A lysine stood out at this site, a positive charge set among the leucines of one helix of the target, an HTH-type transcriptional regulator from Enterobacteriaceae. The binder was a 94-residue minibinder. All structures and binding effects here were computed, and none was measured.

Target sequence: MEHIVFKDDNQKLTSNRKSTVFSEFEQLRKGTGLKIDDFANVMGVSVAMVREWESRRVRPSPTELKLMRLIQANPQLSRQLLD

Starting binder: GGGGGDDDDDDILYRAFKAFLKLPPKKPPSRKEQRQLLRLIFAEYRAAKAEYRRLKKKSKNKKIRKRKSFRRKLRRAKRRARVWEKVLRIALKQ

Predicted structure:
């Protein structure tokens, strides 16, 4: 029963905030101050894709992770990319 | 690392980016990191533009161009290329 951890994770997901901080991708977006629509535009993806990232259902591609790193290192970049 | 292909480097970069996303950078990047960053930006721009060109060439086929999934993919590739072009321009102004 090596999957007991999954059951615990599922139960903690229902109580949520103690077992997780917001996903690292949601934290990045919130740190930019961008709404999800604008962040999707900055990243060149759909809003649906951003939701999949933030729910951890889909991992961003290496190119998307590189762009996120640039935005984290230079927050003004996200505003410049909206223009 | 003189190791294997790009896949090994991508795994390392993925873990490193995931870790850095959780912690804000404490100090500005070094000169070496800046050079690597510019190389990364240019490589991403070239890859994104190449993918867009490849899909645009495929769009000359009427059967392919009419598919919604293909038009979505083409639009996405165009957006990605535009995003990386902007990133490159901003980086070159620095």
């Amino acid at each position: 029963m090596e999957h007991i951890v999954f059951k615990d994770d599922n139960q903690k997901l229902t109580s949520n905030r103690k077992s997780t901080v917001f996903s690292e991708f949601e934290q990045l977006r919130k740190g930019t101050g961008l709404k999800i629509d604008d962040f999707a535009n900055v990243m060149g993806v759909s809003v649906a894709m951003v939701r999949e990232w933030e729910s951890r259902r889909v991992r961003p591609s290496p190119t998307e992770l590189k762009l996120m790193r640039l935005i984290q290192a230079n927050p003004q970049l996200s505003r410049q990319l909206l223009d | 690392g003189g190791g294997g292909g790009d896949d090994d480097d991508d795994d390392i970069l993925y873990r490193a980016f995931k870790a850095f996303l959780k912690l804000p950078p404490k100090k500005p990047p070094s000169r070496k990191e800046q050079r690597q960053l510019l190389r990364l930006i240019f490589a991403e721009y070239r890859a994104a533009k190449a993918e867009y060109r490849r899909l645009k060439k495929k769009s000359k086929n009427k059967k392919i161009r009419k598919r919604k999934s293909f038009r979505r993919k083409l639009r996405r590739a165009k957006r990605r290329a535009r995003v990386w072009e902007k990133v490159l321009r901003i980086a070159l102004k620095q």

That lysine, the target's K66, began in a salt bridge with E44 on the binder's second helix, while the binder's fourth helix lay along the target's L67, L70, L77 and L81. Each round changed the parent, the best design up to that point.

The first round, R to M at position 76, decreased predicted affinity relative to the parent. The arginine, on the fourth helix, had only grazed the target's G44. The methionine variant could not be placed with confidence, leaving the cause unclear.

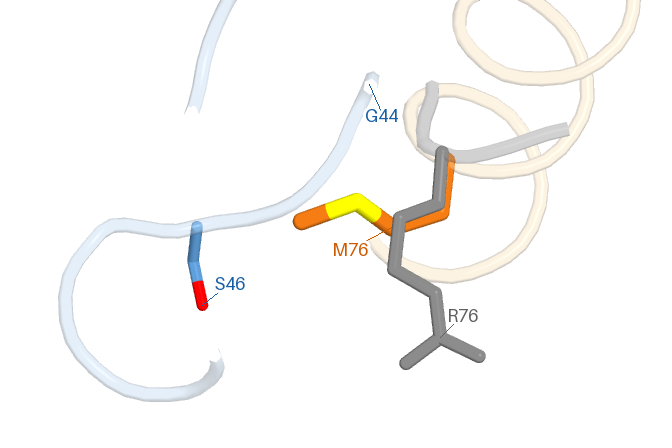
R to M at position 76 near the target's G44 and S46, with the old side chain gray, the new one orange and target residues blue. Dashes in these pictures mark polar contacts in a single prediction; the discussion ignores those that don't recur across predictions.

With R to G at position 79, the modelled complex was much more stable. The arginine had rested against the target's G44, which glycine hardly reached. A long side chain may have crowded this loop. This variant became the parent.

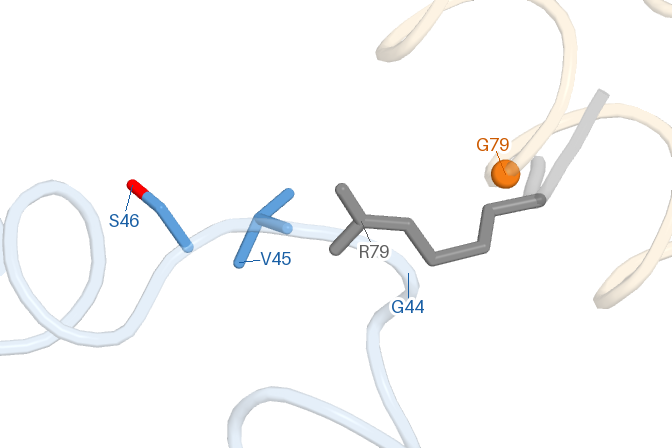
R to G at position 79, beside the target's G44, V45 and S46.

Under I to V at position 41 and I to L at position 90, predicted affinity went down. The shorter V41 lost touch with the target's L70, and L90 kept the target's Q80 but left L77 and L81. Either loss of hydrophobic packing could have been responsible.

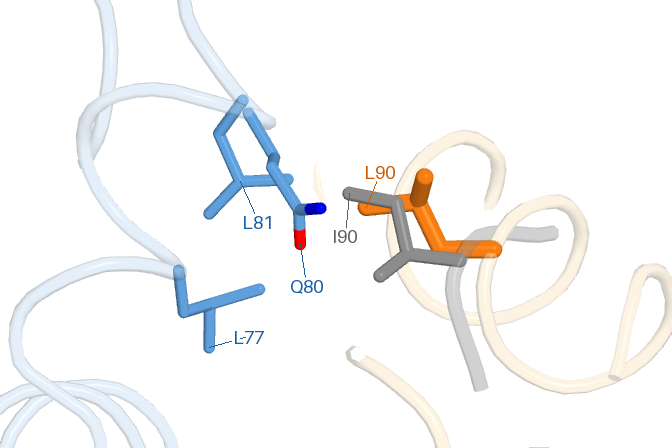
I to L at position 90, with the target's L77, Q80 and L81.

Changing G to T at position 79 hindered modelled binding. Threonine only brushed the target's N41 and G44, apparently adding bulk without useful packing.

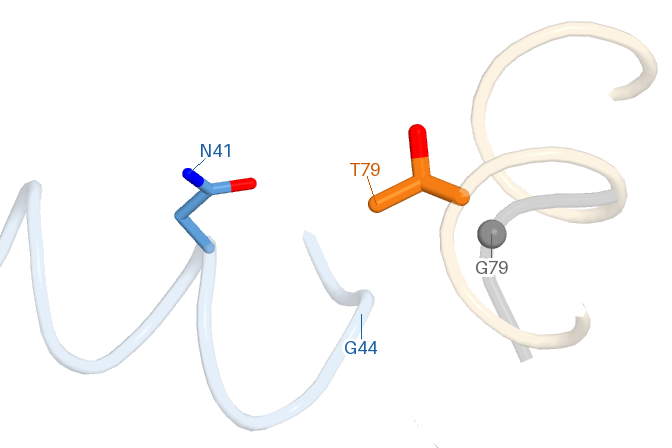
G to T at position 79, near the target's N41 and G44.

After L to K at position 23, predicted affinity roughly matched the parent's. Neither side chain at this loop position made lasting contact with the target, and the parent was kept.

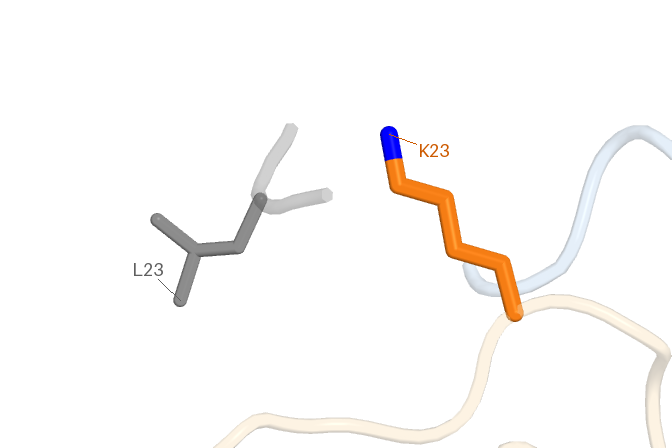
L to K at position 23, with no target residue close enough to draw.

Combining L to T at position 21 with I to M at position 90 made the modelled complex much less stable. L21, on the first helix, had lain against the target's E24 and Q72, contacts the smaller threonine gave up. M90 held the target's Q80 and L81 but lost L77. The binder also shifted, and neither change could be blamed alone.

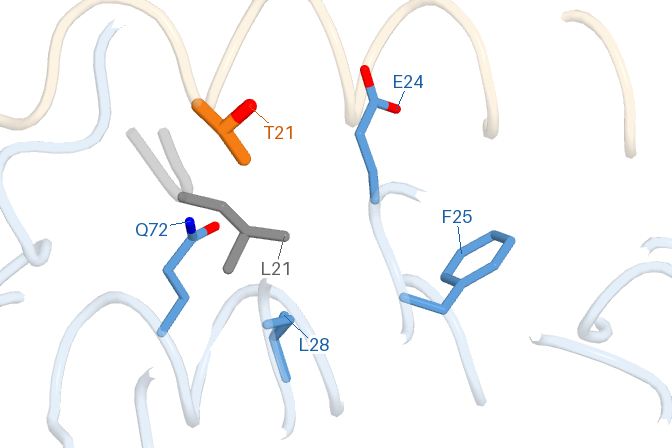
L to T at position 21, with the target's E24, F25, L28 and Q72.

Under Y to Q at position 14 and K to P at position 86, predicted affinity fell steeply. Y14 had made no stable contact, whereas K86 had packed against the target's L81 and hydrogen-bonded to its backbone. No reliable pose emerged. Proline could not supply that bond and may have disrupted the fourth helix, though its effect was not isolated.

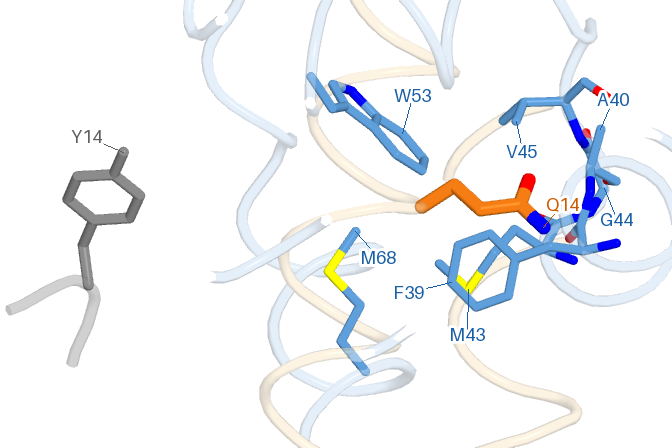
Y to Q at position 14, overlaid on the parent's pose, with target residues including F39, M43, W53 and M68.

Together, E to V at position 44 and R to K at position 82 greatly hindered modelled binding. Valine could keep neither the salt bridge to the target's K66 nor the hydrogen bond to its T63, and K82 lost the arginine's hydrogen bond to the target's N41. The binder moved, and its W84 also stopped hydrogen-bonding to T63. These polar losses probably outweighed some new packing elsewhere.

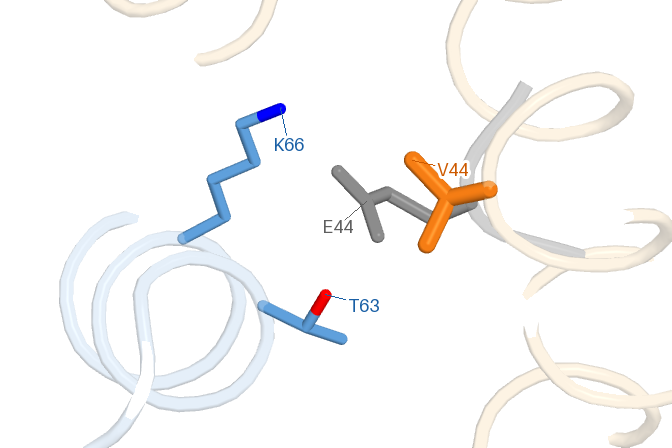
E to V at position 44, facing the target's T63 and K66.

Pairing P to M at position 29 with R to L at position 80 increased predicted affinity. Position 29, in a loop, stayed off the target. Leucine gave up the arginine's salt bridge to the target's E64 but packed against both T63 and E64. In the shifted pose, the binder's W84 lost its hydrogen bond to T63, while its R72 paired with the target's E52, its R76 bonded to the target's R59 backbone, and its V83 met the target's L81. This rearrangement may explain the gain, and both changes were carried forward.

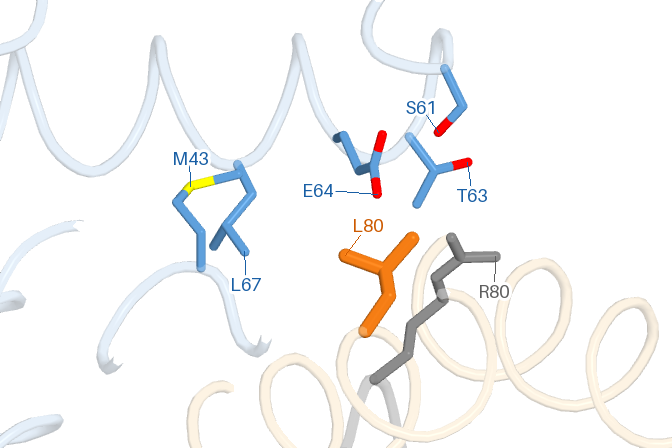
R to L at position 80, among the target's M43, S61, T63, E64 and L67.

With A to T at position 48 and W to L at position 84, the modelled complex was far less stable. Position 48 skimmed the target's T63 either way. The broad tryptophan ring had covered the target's T63, K66, L67 and L70, whereas leucine scarcely reached T63, and the binder slid. Losing the ring was the likelier cause, although it was not tested alone.

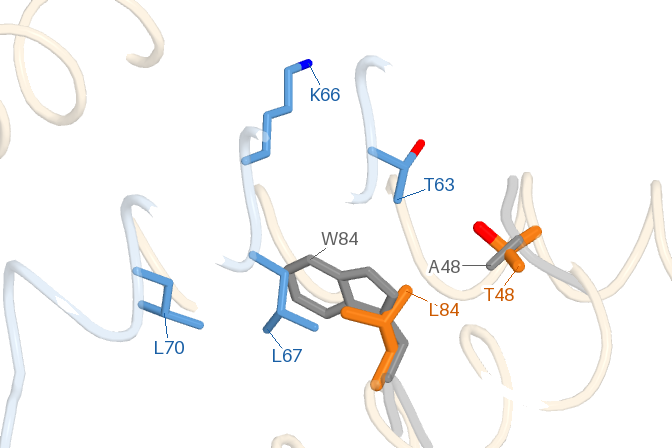
W to L at position 84 and A to T at position 48, with the target's T63, K66, L67 and L70.

Under E to R at position 44, predicted affinity dropped sharply. The glutamate had paired with the target's K66, so arginine would plausibly repel it, but the variant's pose was too uncertain to show this.

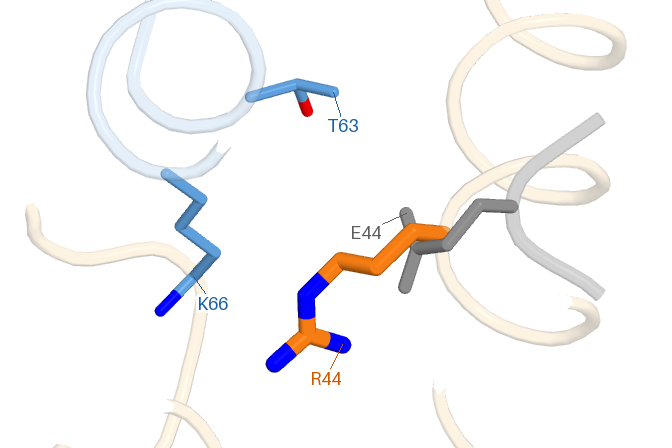
E to R at position 44, by the target's T63 and K66.

Changing I to H at position 90 strongly hindered modelled binding. Histidine still met the target's L77 and Q80 but lost L81, and the pose moved. A flat, polar ring probably suited the two leucines poorly.

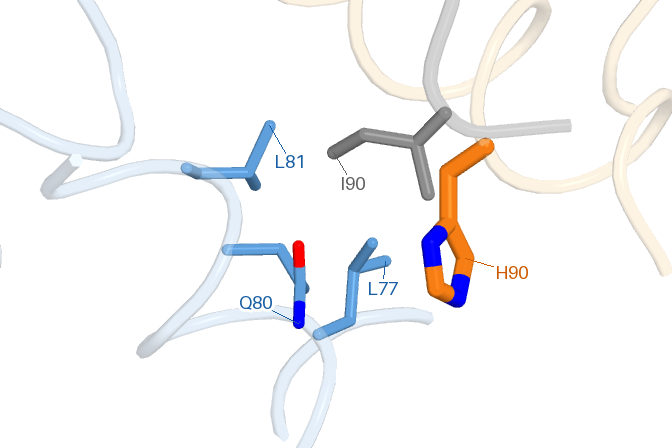
H in place of I at position 90, against the target's L77, Q80 and L81.

The change of R to K at position 76 greatly decreased predicted affinity. Lysine kept the salt bridge to the target's E64 but lost the packing on M49 and the hydrogen bond to the R59 backbone. The binder shifted, and its R72 parted from the target's E52. Charge alone seemed unable to replace arginine's reach and multiple hydrogen-bond donors.

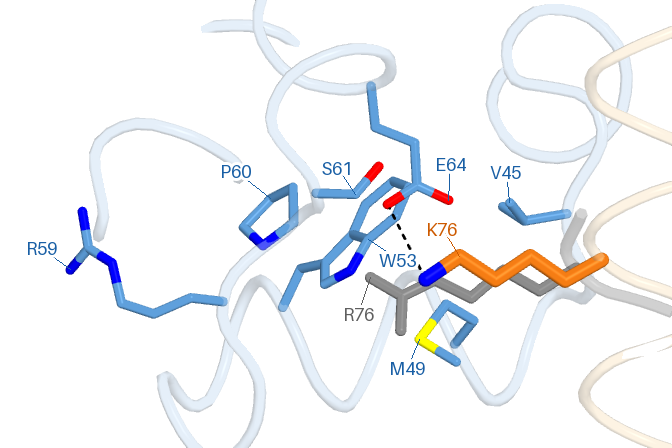
R to K at position 76, with target residues including M49, R59 and E64.

With E to Y at position 44, the modelled complex was less stable. Tyrosine still leaned on the target's K66 in an altered pose but formed no salt bridge, suggesting that the negative charge mattered.

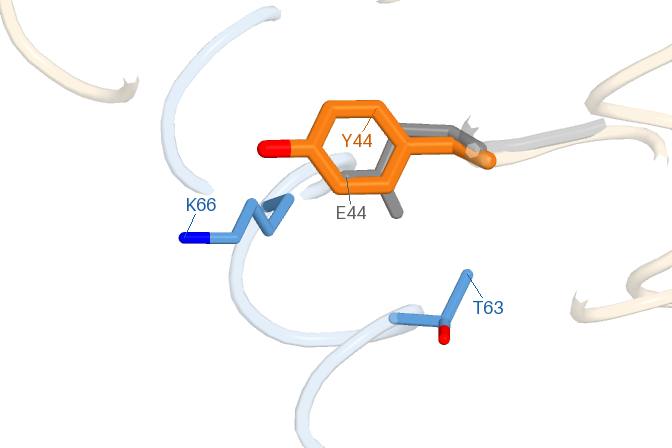
E to Y at position 44, next to the target's T63 and K66.

Under R to S at position 76 and R to K at position 82, predicted affinity declined. The binder moved, and the short serine touched the target's V45 in place of M49, R59 and E64. Position 82 had no persistent contact before or after, which pointed toward position 76. The contacts did not explain why this cost less than lysine there had.

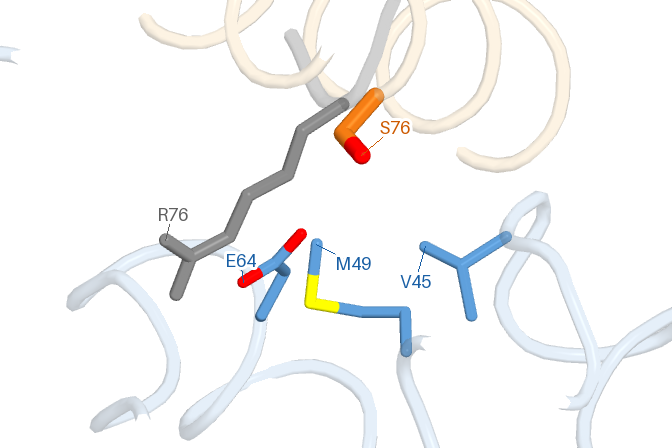
R to S at position 76, near the target's V45, M49 and E64.

Together, E to Q at position 33 and A to K at position 47 helped modelled binding. Both lay on the second helix, and neither original residue had held the target. Q33 stayed clear, while K47 came close to the like charge of the target's K66. The pose shifted, but the contacts offered no reason for the gain. This variant became the parent.

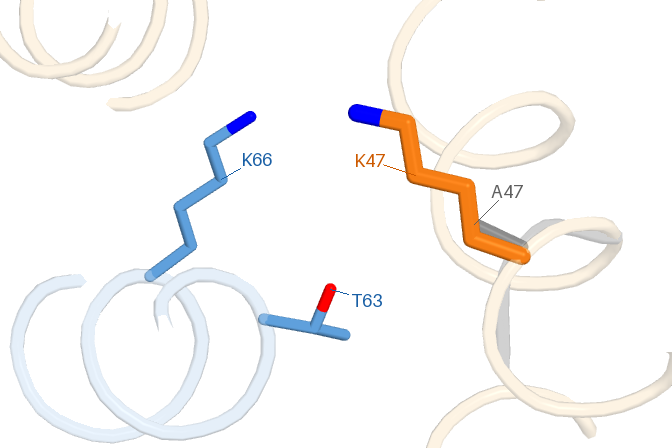
A to K at position 47, near the target's T63 and K66.

Combining R to Q at position 72 with G to R at position 79 greatly decreased predicted affinity. Glutamine lost the salt bridge to the target's E52, and R79 again pressed on the target's G44. The binder's R76 also lost the target's R59 backbone, and its V83 left the target's V42. Lost charge pairing and renewed crowding could both have contributed.

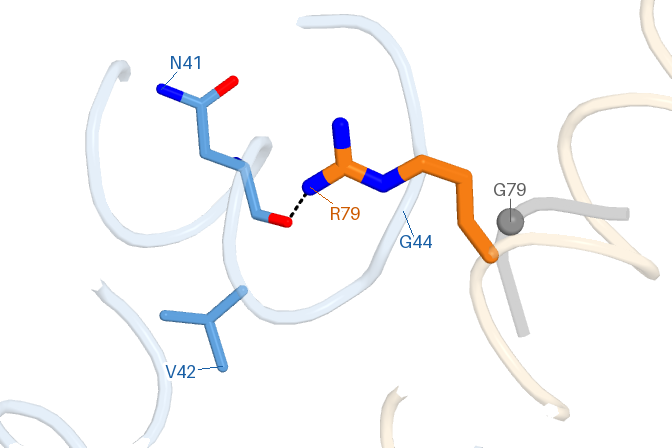
G to R at position 79, beside the target's N41, V42 and G44.

The best design, predicted to bind far better than the start and with a confident interface, carried M29, Q33, K47, G79 and L80.

Final binder: GGGGGDDDDDDILYRAFKAFLKLPPKKPMSRKQQRQLLRLIFAEYRKAKAEYRRLKKKSKNKKIRKRKSFRRKLRRAKGLARVWEKVLRIALKQ

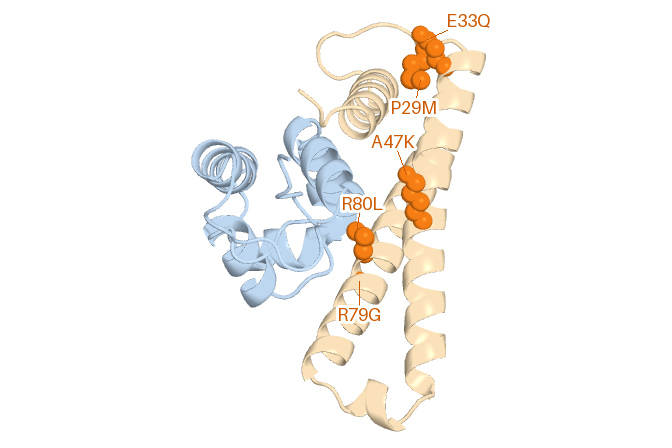
The final complex, with the target pale blue, the binder pale orange and side chains that differ from the start as orange spheres.

The predictions favored a hydrophobic fourth helix bordered by charge pairs. On that helix, the binder's W84 spanned the target's T63, K66, L67 and L70, its I90 fitted L77, Q80 and L81, and its L80, V83 and V87 extended the packing. The preferred charges were glutamate at binder position 44 for the target's K66, arginine at 76 for the target's E64 and R59 backbone, and probably arginine at 72 for the target's E52. Glycine did best at binder position 79, opposite the target's G44 loop.

The predictions argued against bulk at binder position 79, a neutral or positive residue at 44, even lysine as a substitute at 76, and a polar ring at 90. From paired changes only, they also disfavored a smaller side chain at 84 and proline at 86.